The chosen site on this Bacillus acyl carrier protein poses a problem of mixed chemistry. Its largely helical surface is rich in carboxylates, but basic and hydrophobic side chains lie among them, so an antibody Fv must complement both charges while covering the nonpolar parts. All structures and binding effects described here are predicted by computation, not measured.

Target: MSETISKKVRLIISDVAEMEIEQIDFNSDLIDDLGIDSMMTLEIVTELERTFHIKLEEEELQDITDVNSVIEVVSKKIK

Starting Fv: VH: QVQLQESGGGLVNLGGSMTLSCVASGFSFDFREMSWVRQTPEKTLELVAAIDDEGENAYYPDTLKGRVTISRDNAKKTLYLQMSSLNFEDTALYYCARLNLKTYTFGYWGQGTTVTVSS VL: DIELTQSPPSLPVSLGDQVSISCRSSQSLLDSVGTNLLHWYLQKPGQSPKLVIYKASNRLSGVPDRFSGSGSGTDFTLKISRVAAEDLGLYFCSQSLQLPWTFGSGTKLEIK

Modelled complex:
Amino acid sequence: MSETISKKVRLIISDVAEMEIEQIDFNSDLIDDLGIDSMMTLEIVTELERTFHIKLEEEELQDITDVNSVIEVVSKKIK
Amino acid sequence: QVQLQESGGGLVNLGGSMTLSCVASGFSFDFREMSWVRQTPEKTLELVAAIDDEGENAYYPDTLKGRVTISRDNAKKTLYLQMSSLNFEDTALYYCARLNLKTYTFGYWGQGTTVTVSS
Amino acid sequence: DIELTQSPPSLPVSLGDQVSISCRSSQSLLDSVGTNLLHWYLQKPGQSPKLVIYKASNRLSGVPDRFSGSGSGTDFTLKISRVAAEDLGLYFCSQSLQLPWTFGSGTKLEIK
Repeated sequence: MSETISKKVRLIISDVAEMEIEQIDFNSDLIDDLGIDSMMTLEIVTELERTFHIKLEEEELQDITDVNSVIEVVSKKIK
Repeated sequence: QVQLQESGGGLVNLGGSMTLSCVASGFSFDFREMSWVRQTPEKTLELVAAIDDEGENAYYPDTLKGRVTISRDNAKKTLYLQMSSLNFEDTALYYCARLNLKTYTFGYWGQGTTVTVSS
Repeated sequence: DIELTQSPPSLPVSLGDQVSISCRSSQSLLDSVGTNLLHWYLQKPGQSPKLVIYKASNRLSGVPDRFSGSGSGTDFTLKISRVAAEDLGLYFCSQSLQLPWTFGSGTKLEIK
């Protein structure tokens, strides 16, 4: 069900990273490929929580390393 | 490079109709929510309409419902604003704008196209 | 609709002055995740509005550190610590908490 979730997650990441969505692959590493630091990560998490009406816990944040992992964490939290 | 270019403004008679266009380039237009924002001669900024990425859902302020229609053609990367029953309060500079999800603001604005309603 | 009351409407300055612009909201702009969805735009003559401060206090990339935003809930302030010529123009606060997104009436920053 996740194409809408996937699209919104990728858009949030692209805006925070100041990159267009074409520059972002599902396997893109947030730090190494996209240059996302800890402050930007907090921005992403805040926007995801607001957009999807969810709360992401510290344990769930530890699983986030690439674009796919963000989508997976959000998808699990909504279900 | 993100670009938004509005067109279709001009002089229009009271009670008339017109359609504005905004051609987009430099980004995946079909992924992006888009809006029309206008600036009156008094410099007041107002949201006119907003539309989701697929064109399935639109928002209109209550004061404009029924005489304004936002639409999009994703194949042409073009956003439209159709206005009817124009009155003097519709005289404004009309901007095409893109939502930025980092800032939750209008992050990109075009140059605008001017609509002047005359009798 | 959320009303934003901006003051002053006009702010004559000398270059190098410190100035403050106020924005008051008819209701709290704090969202469900603790973020104030109040923003500041600068519109220079002949240009479209450009974002300066987002979410009350965050400077957009490339905005000088002489710009700062503060406030929470209903009362917000934009401060410019040493006004430069490129800072002149029309300032708007704006909220994105609730549709329709609304704007303040503007503050014109201009040379005395």

Numbering runs sequentially along each chain, and the starting Fv is the first lead.

The first variant combines heavy-chain L101K with light-chain Y54H. Leu101, in CDR-H3, rests against target Leu11, Ile12 and Asp15, with a backbone hydrogen bond to Asp15, while framework Tyr54 grazes target Glu43. It ranks far lower, and no reliable complex emerges. A charge beside the hydrophobic pair may be costly.

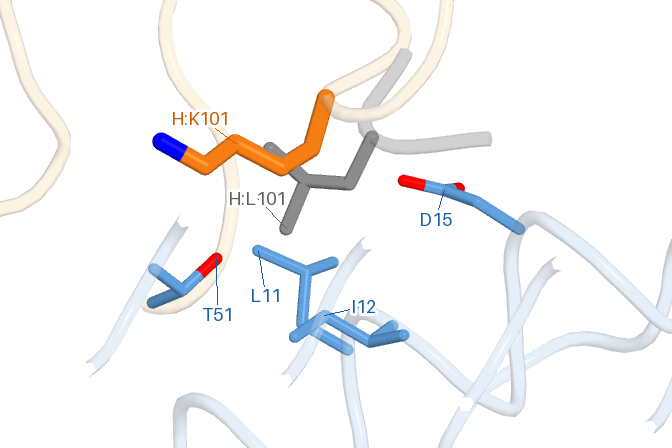
Heavy-chain L101K near target Leu11, Ile12 and Asp15, with the old side chain gray, the new one orange and the target blue. These views use one predicted model apiece and draw its polar contacts as dashes; the text counts only contacts that most of the models share.

Heavy-chain L101N changes the same leucine, together with Y104L at a tyrosine lying against target Arg50. Computed binding goes down sharply, leaving the pose uncertain. Asparagine offers less nonpolar surface, and leucine lacks a ring to set against arginine; either could matter.

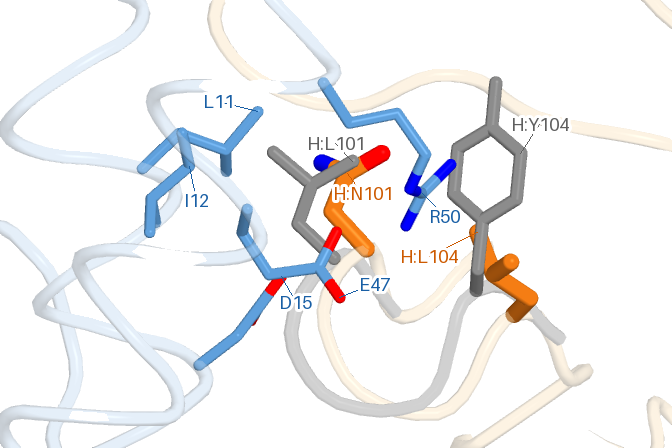
Heavy-chain L101N and Y104L with target Leu11, Ile12, Asp15 and Arg50.

Heavy-chain S28G and Y104G replace a CDR-H1 serine that hydrogen-bonds to target Glu22 and the tyrosine on target Arg50. This variant scores far below the lead and has no dependable pose. Two glycines remove contact surface and may loosen both loops.

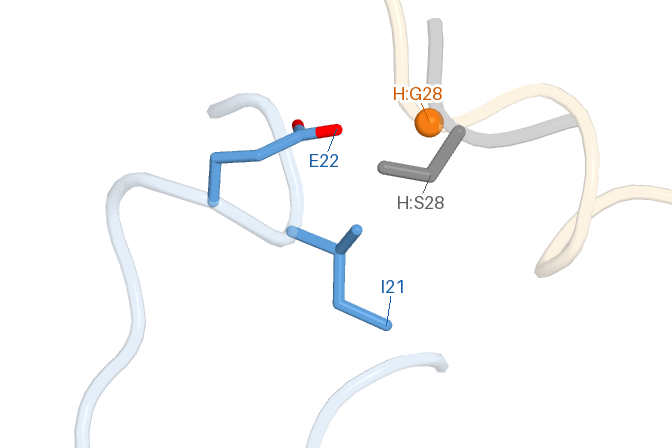
Heavy-chain S28G near target Ile21 and Glu22.

Next, heavy-chain L101H alters the contact with target Leu11 and Ile12, while light-chain D31W replaces a CDR-L1 salt bridge to target Arg50. The pair is predicted to impair binding severely, with no trustworthy placement. Losing the charge pair is a plausible cause, as is the polar imidazole.

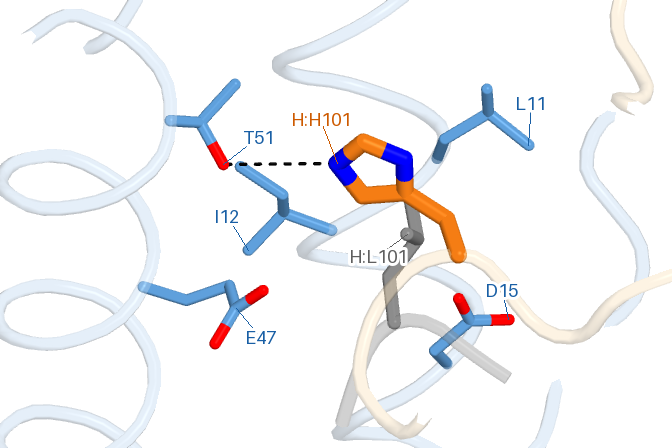
Heavy-chain L101H with target Leu11, Ile12 and Asp15.

Heavy-chain L101I exchanges that leucine for its isomer, alongside light-chain L97V at a CDR-L3 position without steady target contact. The result ranks much lower. Ile101 keeps leucine's contacts, but heavy-chain Lys102 switches from target Glu18 to Glu43, and heavy-chain Phe31 leaves target Leu11. Branching near the backbone may shift the loop, though Val97 could act indirectly.

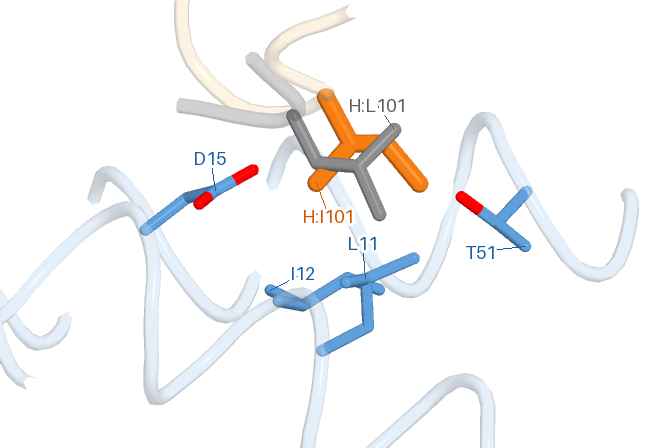
Heavy-chain L101I with target Leu11, Ile12 and Asp15.

Heavy-chain F31D replaces a CDR-H1 ring touching target Lys7, Leu11 and Ile21, and L101Y again changes the leucine on target Leu11, Ile12 and Asp15. Computed binding goes up, and this becomes the current lead. Asp31 forms a salt bridge with Lys7 and still touches Ile21, although it sits near like-charged target Glu22. Tyr101 preserves leucine's contacts. The new charge pair or the broader ring may outweigh two lost salt bridges, heavy-chain Glu54 to Lys7 and heavy-chain Arg98 to target Glu20.

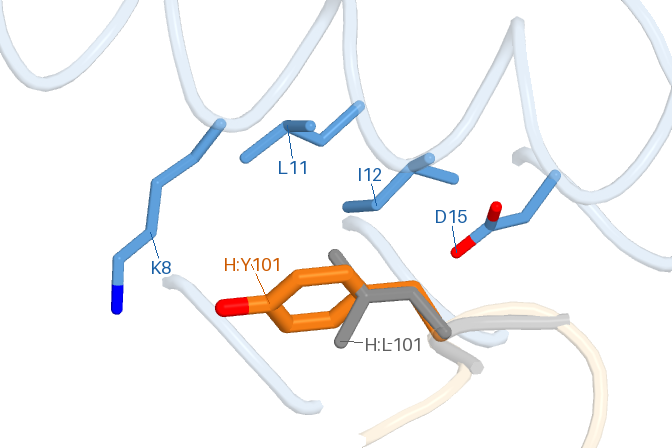
Heavy-chain L101Y with target Lys8, Leu11, Ile12 and Asp15.

Heavy-chain D30R and light-chain S61V alter residues that only brush target Lys7 and Glu18, respectively. The variant scores far below the current lead. Arg30 finds no steady partner, while Val61 touches Glu18 and hydrogen-bonds to it through the backbone. Reversing a charge near Lys7 may hurt, as may placing a nonpolar group against a carboxylate.

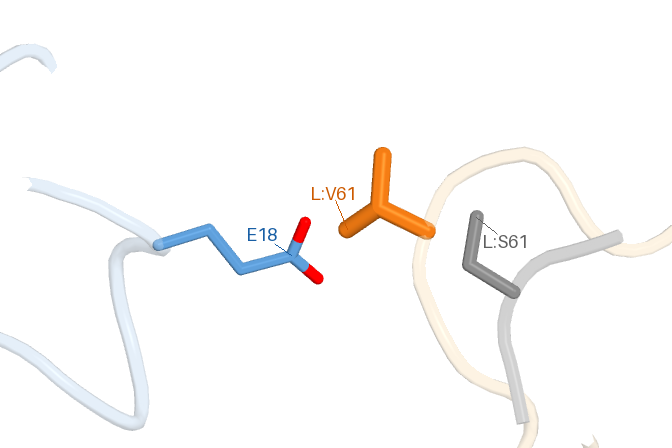
Light-chain S61V beside target Glu18.

Heavy-chain S28V and Y104R revisit the hydrogen bond to target Glu22 and the ring against target Arg50. Predicted binding falls steeply, and the complex cannot be placed with confidence. Valine has no hydroxyl, and the new arginine could repel Arg50.

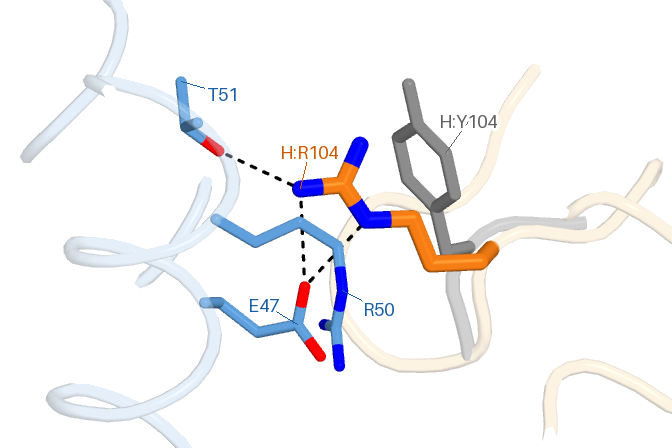
Heavy-chain Y104R with target Glu47, Arg50 and Thr51.

Heavy-chain F27R and R98Q change residues in marginal contact with target Glu20 and Asp15, respectively. This combination ranks lower. Arg27 gains a salt bridge to Asp15, but Gln98 holds no steady contact and heavy-chain Asp31 loses its bridge to target Lys7. Phe27 may help support CDR-H1, so the new charge pair could come at the expense of loop shape.

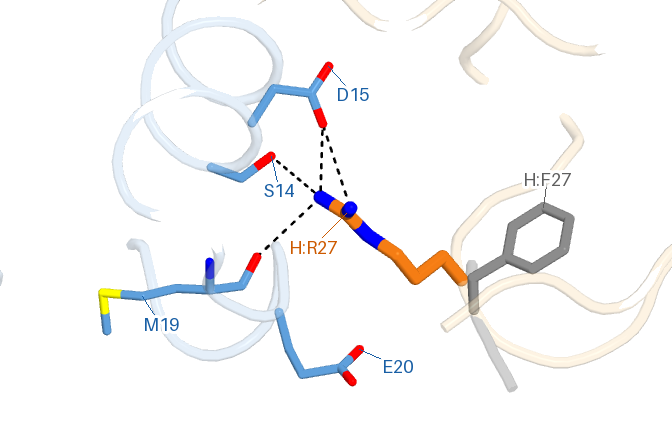
Heavy-chain F27R with target Ser14, Asp15 and Glu20.

Heavy-chain S28G now accompanies D31T, altering the partners of target Glu22 and of Lys7 and Ile21. Computed binding goes down by a wide margin. Gly28 still bonds to Glu22 through its backbone, whereas Thr31 only skims target Lys7, Leu11 and Ile21. Threonine supplies neither aspartate's charge nor phenylalanine's bulk, which may explain the drop, though glycine could contribute.

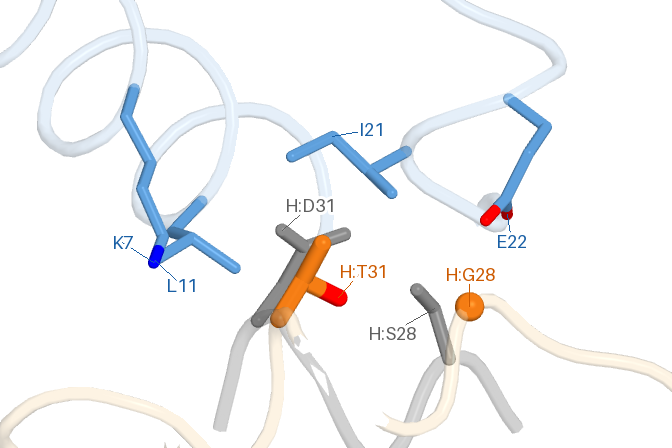
Heavy-chain D31T and S28G with target Lys7, Leu11, Ile21 and Glu22.

Heavy-chain L99F changes a CDR-H3 residue with no steady target contact, and light-chain V33I enlarges one resting on target Glu49 and Arg50. Together they are predicted to improve binding and are carried forward. Ile33 has the same partners as valine, and Phe99 stays off the target, so the contacts do not explain the gain.

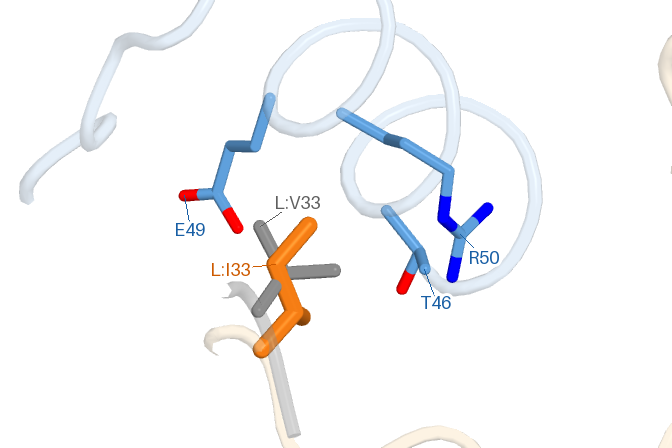
Light-chain V33I with target Thr46, Glu49 and Arg50.

Heavy-chain R32V and Y101V replace two residues that both touch target Leu11 and bond to target Asp15, the arginine through a salt bridge. The variant ranks far lower and yields no convincing pose. Short valines probably leave this patch poorly covered and Asp15 short of a countercharge.

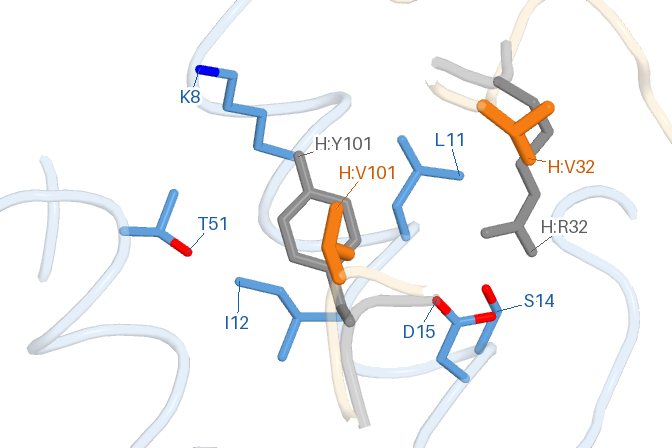
Heavy-chain Y101V and R32V, laid onto the earlier design's pose, with target Leu11, Ile12 and Asp15.

Light-chain S32D changes a serine without a steady partner, while I33V restores valine against target Glu49 and Arg50. Computed binding is essentially unchanged, and the current lead stays. Asp32 makes no lasting contact, and Val33 keeps both of isoleucine's. This hints that heavy-chain Phe99 drove the earlier gain, unless Asp32 offsets a loss here.

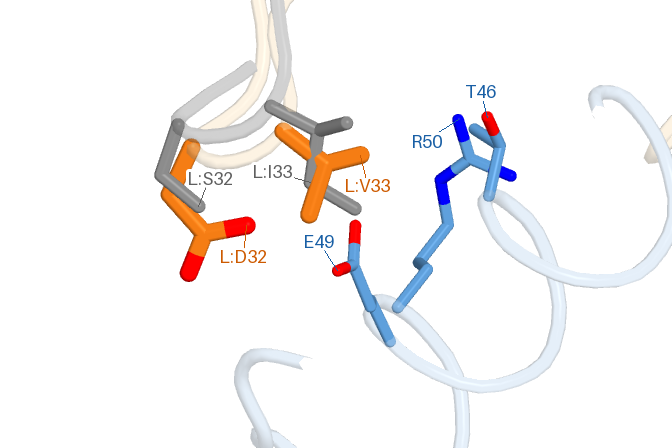
Light-chain I33V and S32D near target Thr46, Glu49 and Arg50.

Heavy-chain R98N shortens the arginine skirting target Asp15, and Y101F removes the hydroxyl from the ring on target Leu11 and Ile12. The variant scores far below the current lead, without a reliable pose. The hydroxyl may matter, but both substitutions tried at Arg98 occur in lower-ranking variants, so its charge is also a candidate.

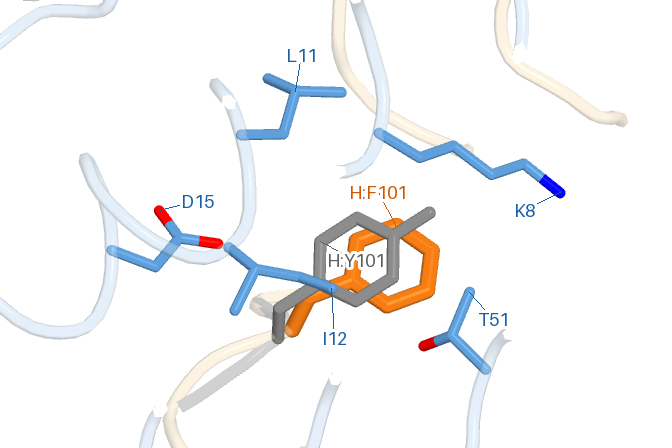
Heavy-chain Y101F, laid onto the earlier design's pose, with target Lys8, Leu11, Ile12 and Asp15.

Heavy-chain S28R and light-chain T35Y replace hydrogen-bond partners of target Glu22 and Arg50, respectively. They are predicted to impair binding. Arg28 lies against target Ile21 and Glu22 without forming a salt bridge, and Tyr35 bonds to target Thr46 instead of Arg50. The larger side chains seem to trade well-placed polar contacts for less useful ones.

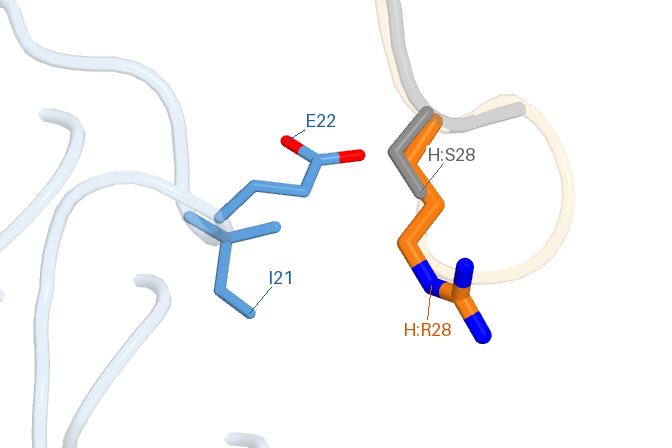
Heavy-chain S28R with target Ile21 and Glu22.

Heavy-chain D53E lengthens a CDR-H2 aspartate paired with target Lys7, and light-chain S61E adds charge at the fringe of target Glu18. This variant ranks lower. Glu53 touches Lys7 but loses the salt bridge, and Glu61 has no steady contact. The extra methylene may misplace one carboxylate, while Glu18 may repel the other.

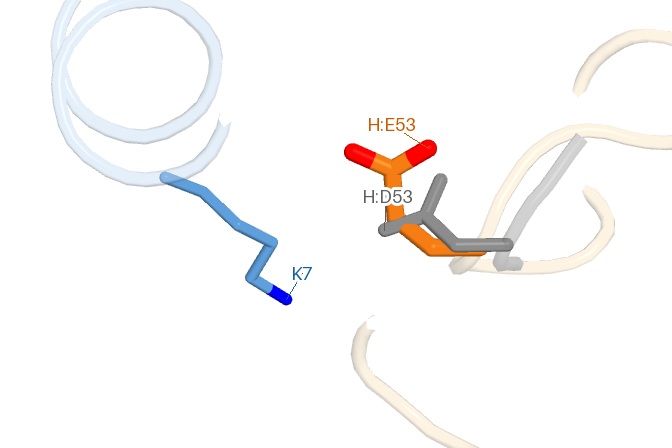
Heavy-chain D53E beside target Lys7.

Heavy-chain K102R changes the lysine that lies on target Asp15 and Val16 and pairs with Glu18, while T103S trims a neighbor without steady target contact. Computed binding goes up, and both are kept. Arg102 retains those contacts and adds a salt bridge to target Glu43; heavy-chain Arg32 and Arg98 also pair with target Glu20. The broad guanidinium plausibly serves two carboxylates better than lysine can, although Ser103, still off the target, may help the loop adjust.

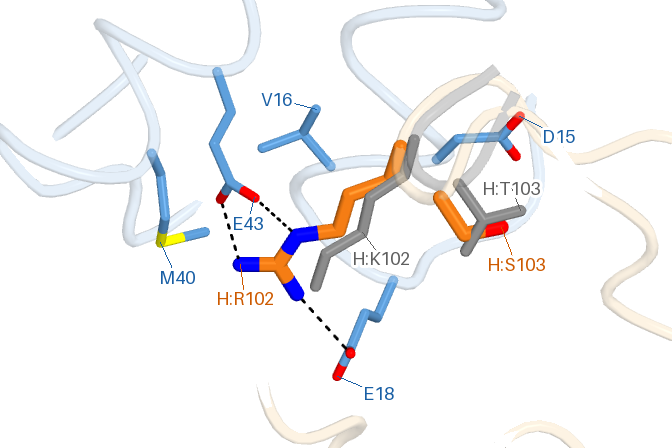
Heavy-chain K102R and T103S with target Asp15, Val16, Glu18 and Glu43.

That variant is the best overall, ranking far higher than the start with a confidently predicted interface. It carries heavy-chain F31D, L99F, L101Y, K102R and T103S, and light-chain V33I.

Final Fv: VH: QVQLQESGGGLVNLGGSMTLSCVASGFSFDDREMSWVRQTPEKTLELVAAIDDEGENAYYPDTLKGRVTISRDNAKKTLYLQMSSLNFEDTALYYCARFNYRSYTFGYWGQGTTVTVSS VL: DIELTQSPPSLPVSLGDQVSISCRSSQSLLDSIGTNLLHWYLQKPGQSPKLVIYKASNRLSGVPDRFSGSGSGTDFTLKISRVAAEDLGLYFCSQSLQLPWTFGSGTKLEIK

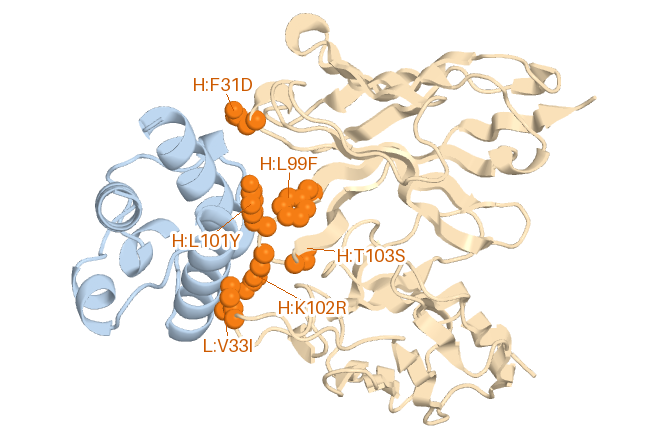
The final complex, with the target pale blue, the Fv pale orange and side chains that differ from the start as orange spheres.

For this target, the predictions favor a hydrophobic contact surrounded by matched charges, though paired substitutions leave individual contributions uncertain. Heavy-chain position 101 covers target Leu11 and Ile12 and bonds to Asp15 through its backbone. Tyrosine appears in the best designs and leucine is workable, but other residues fare poorly in the combinations tried, even isoleucine and phenylalanine.

Arginines at heavy-chain 32, 98 and 102 suit target Asp15, Glu18, Glu20 and Glu43, and aspartates at heavy-chain 31 and 53 suit target Lys7. Target Arg50 is best met by heavy-chain Tyr104, light-chain Asp31 and a small aliphatic residue at light-chain 33, with light-chain Lys55 pairing with nearby target Glu47. At the edges, the predictions favor serines at heavy-chain 28 and light-chain 61, facing target Glu22 and Glu18. They argue against shrinking the central side chains, adding positive charge beside target Lys7 or Arg50, or assuming that a longer residue of the same charge will preserve a salt bridge.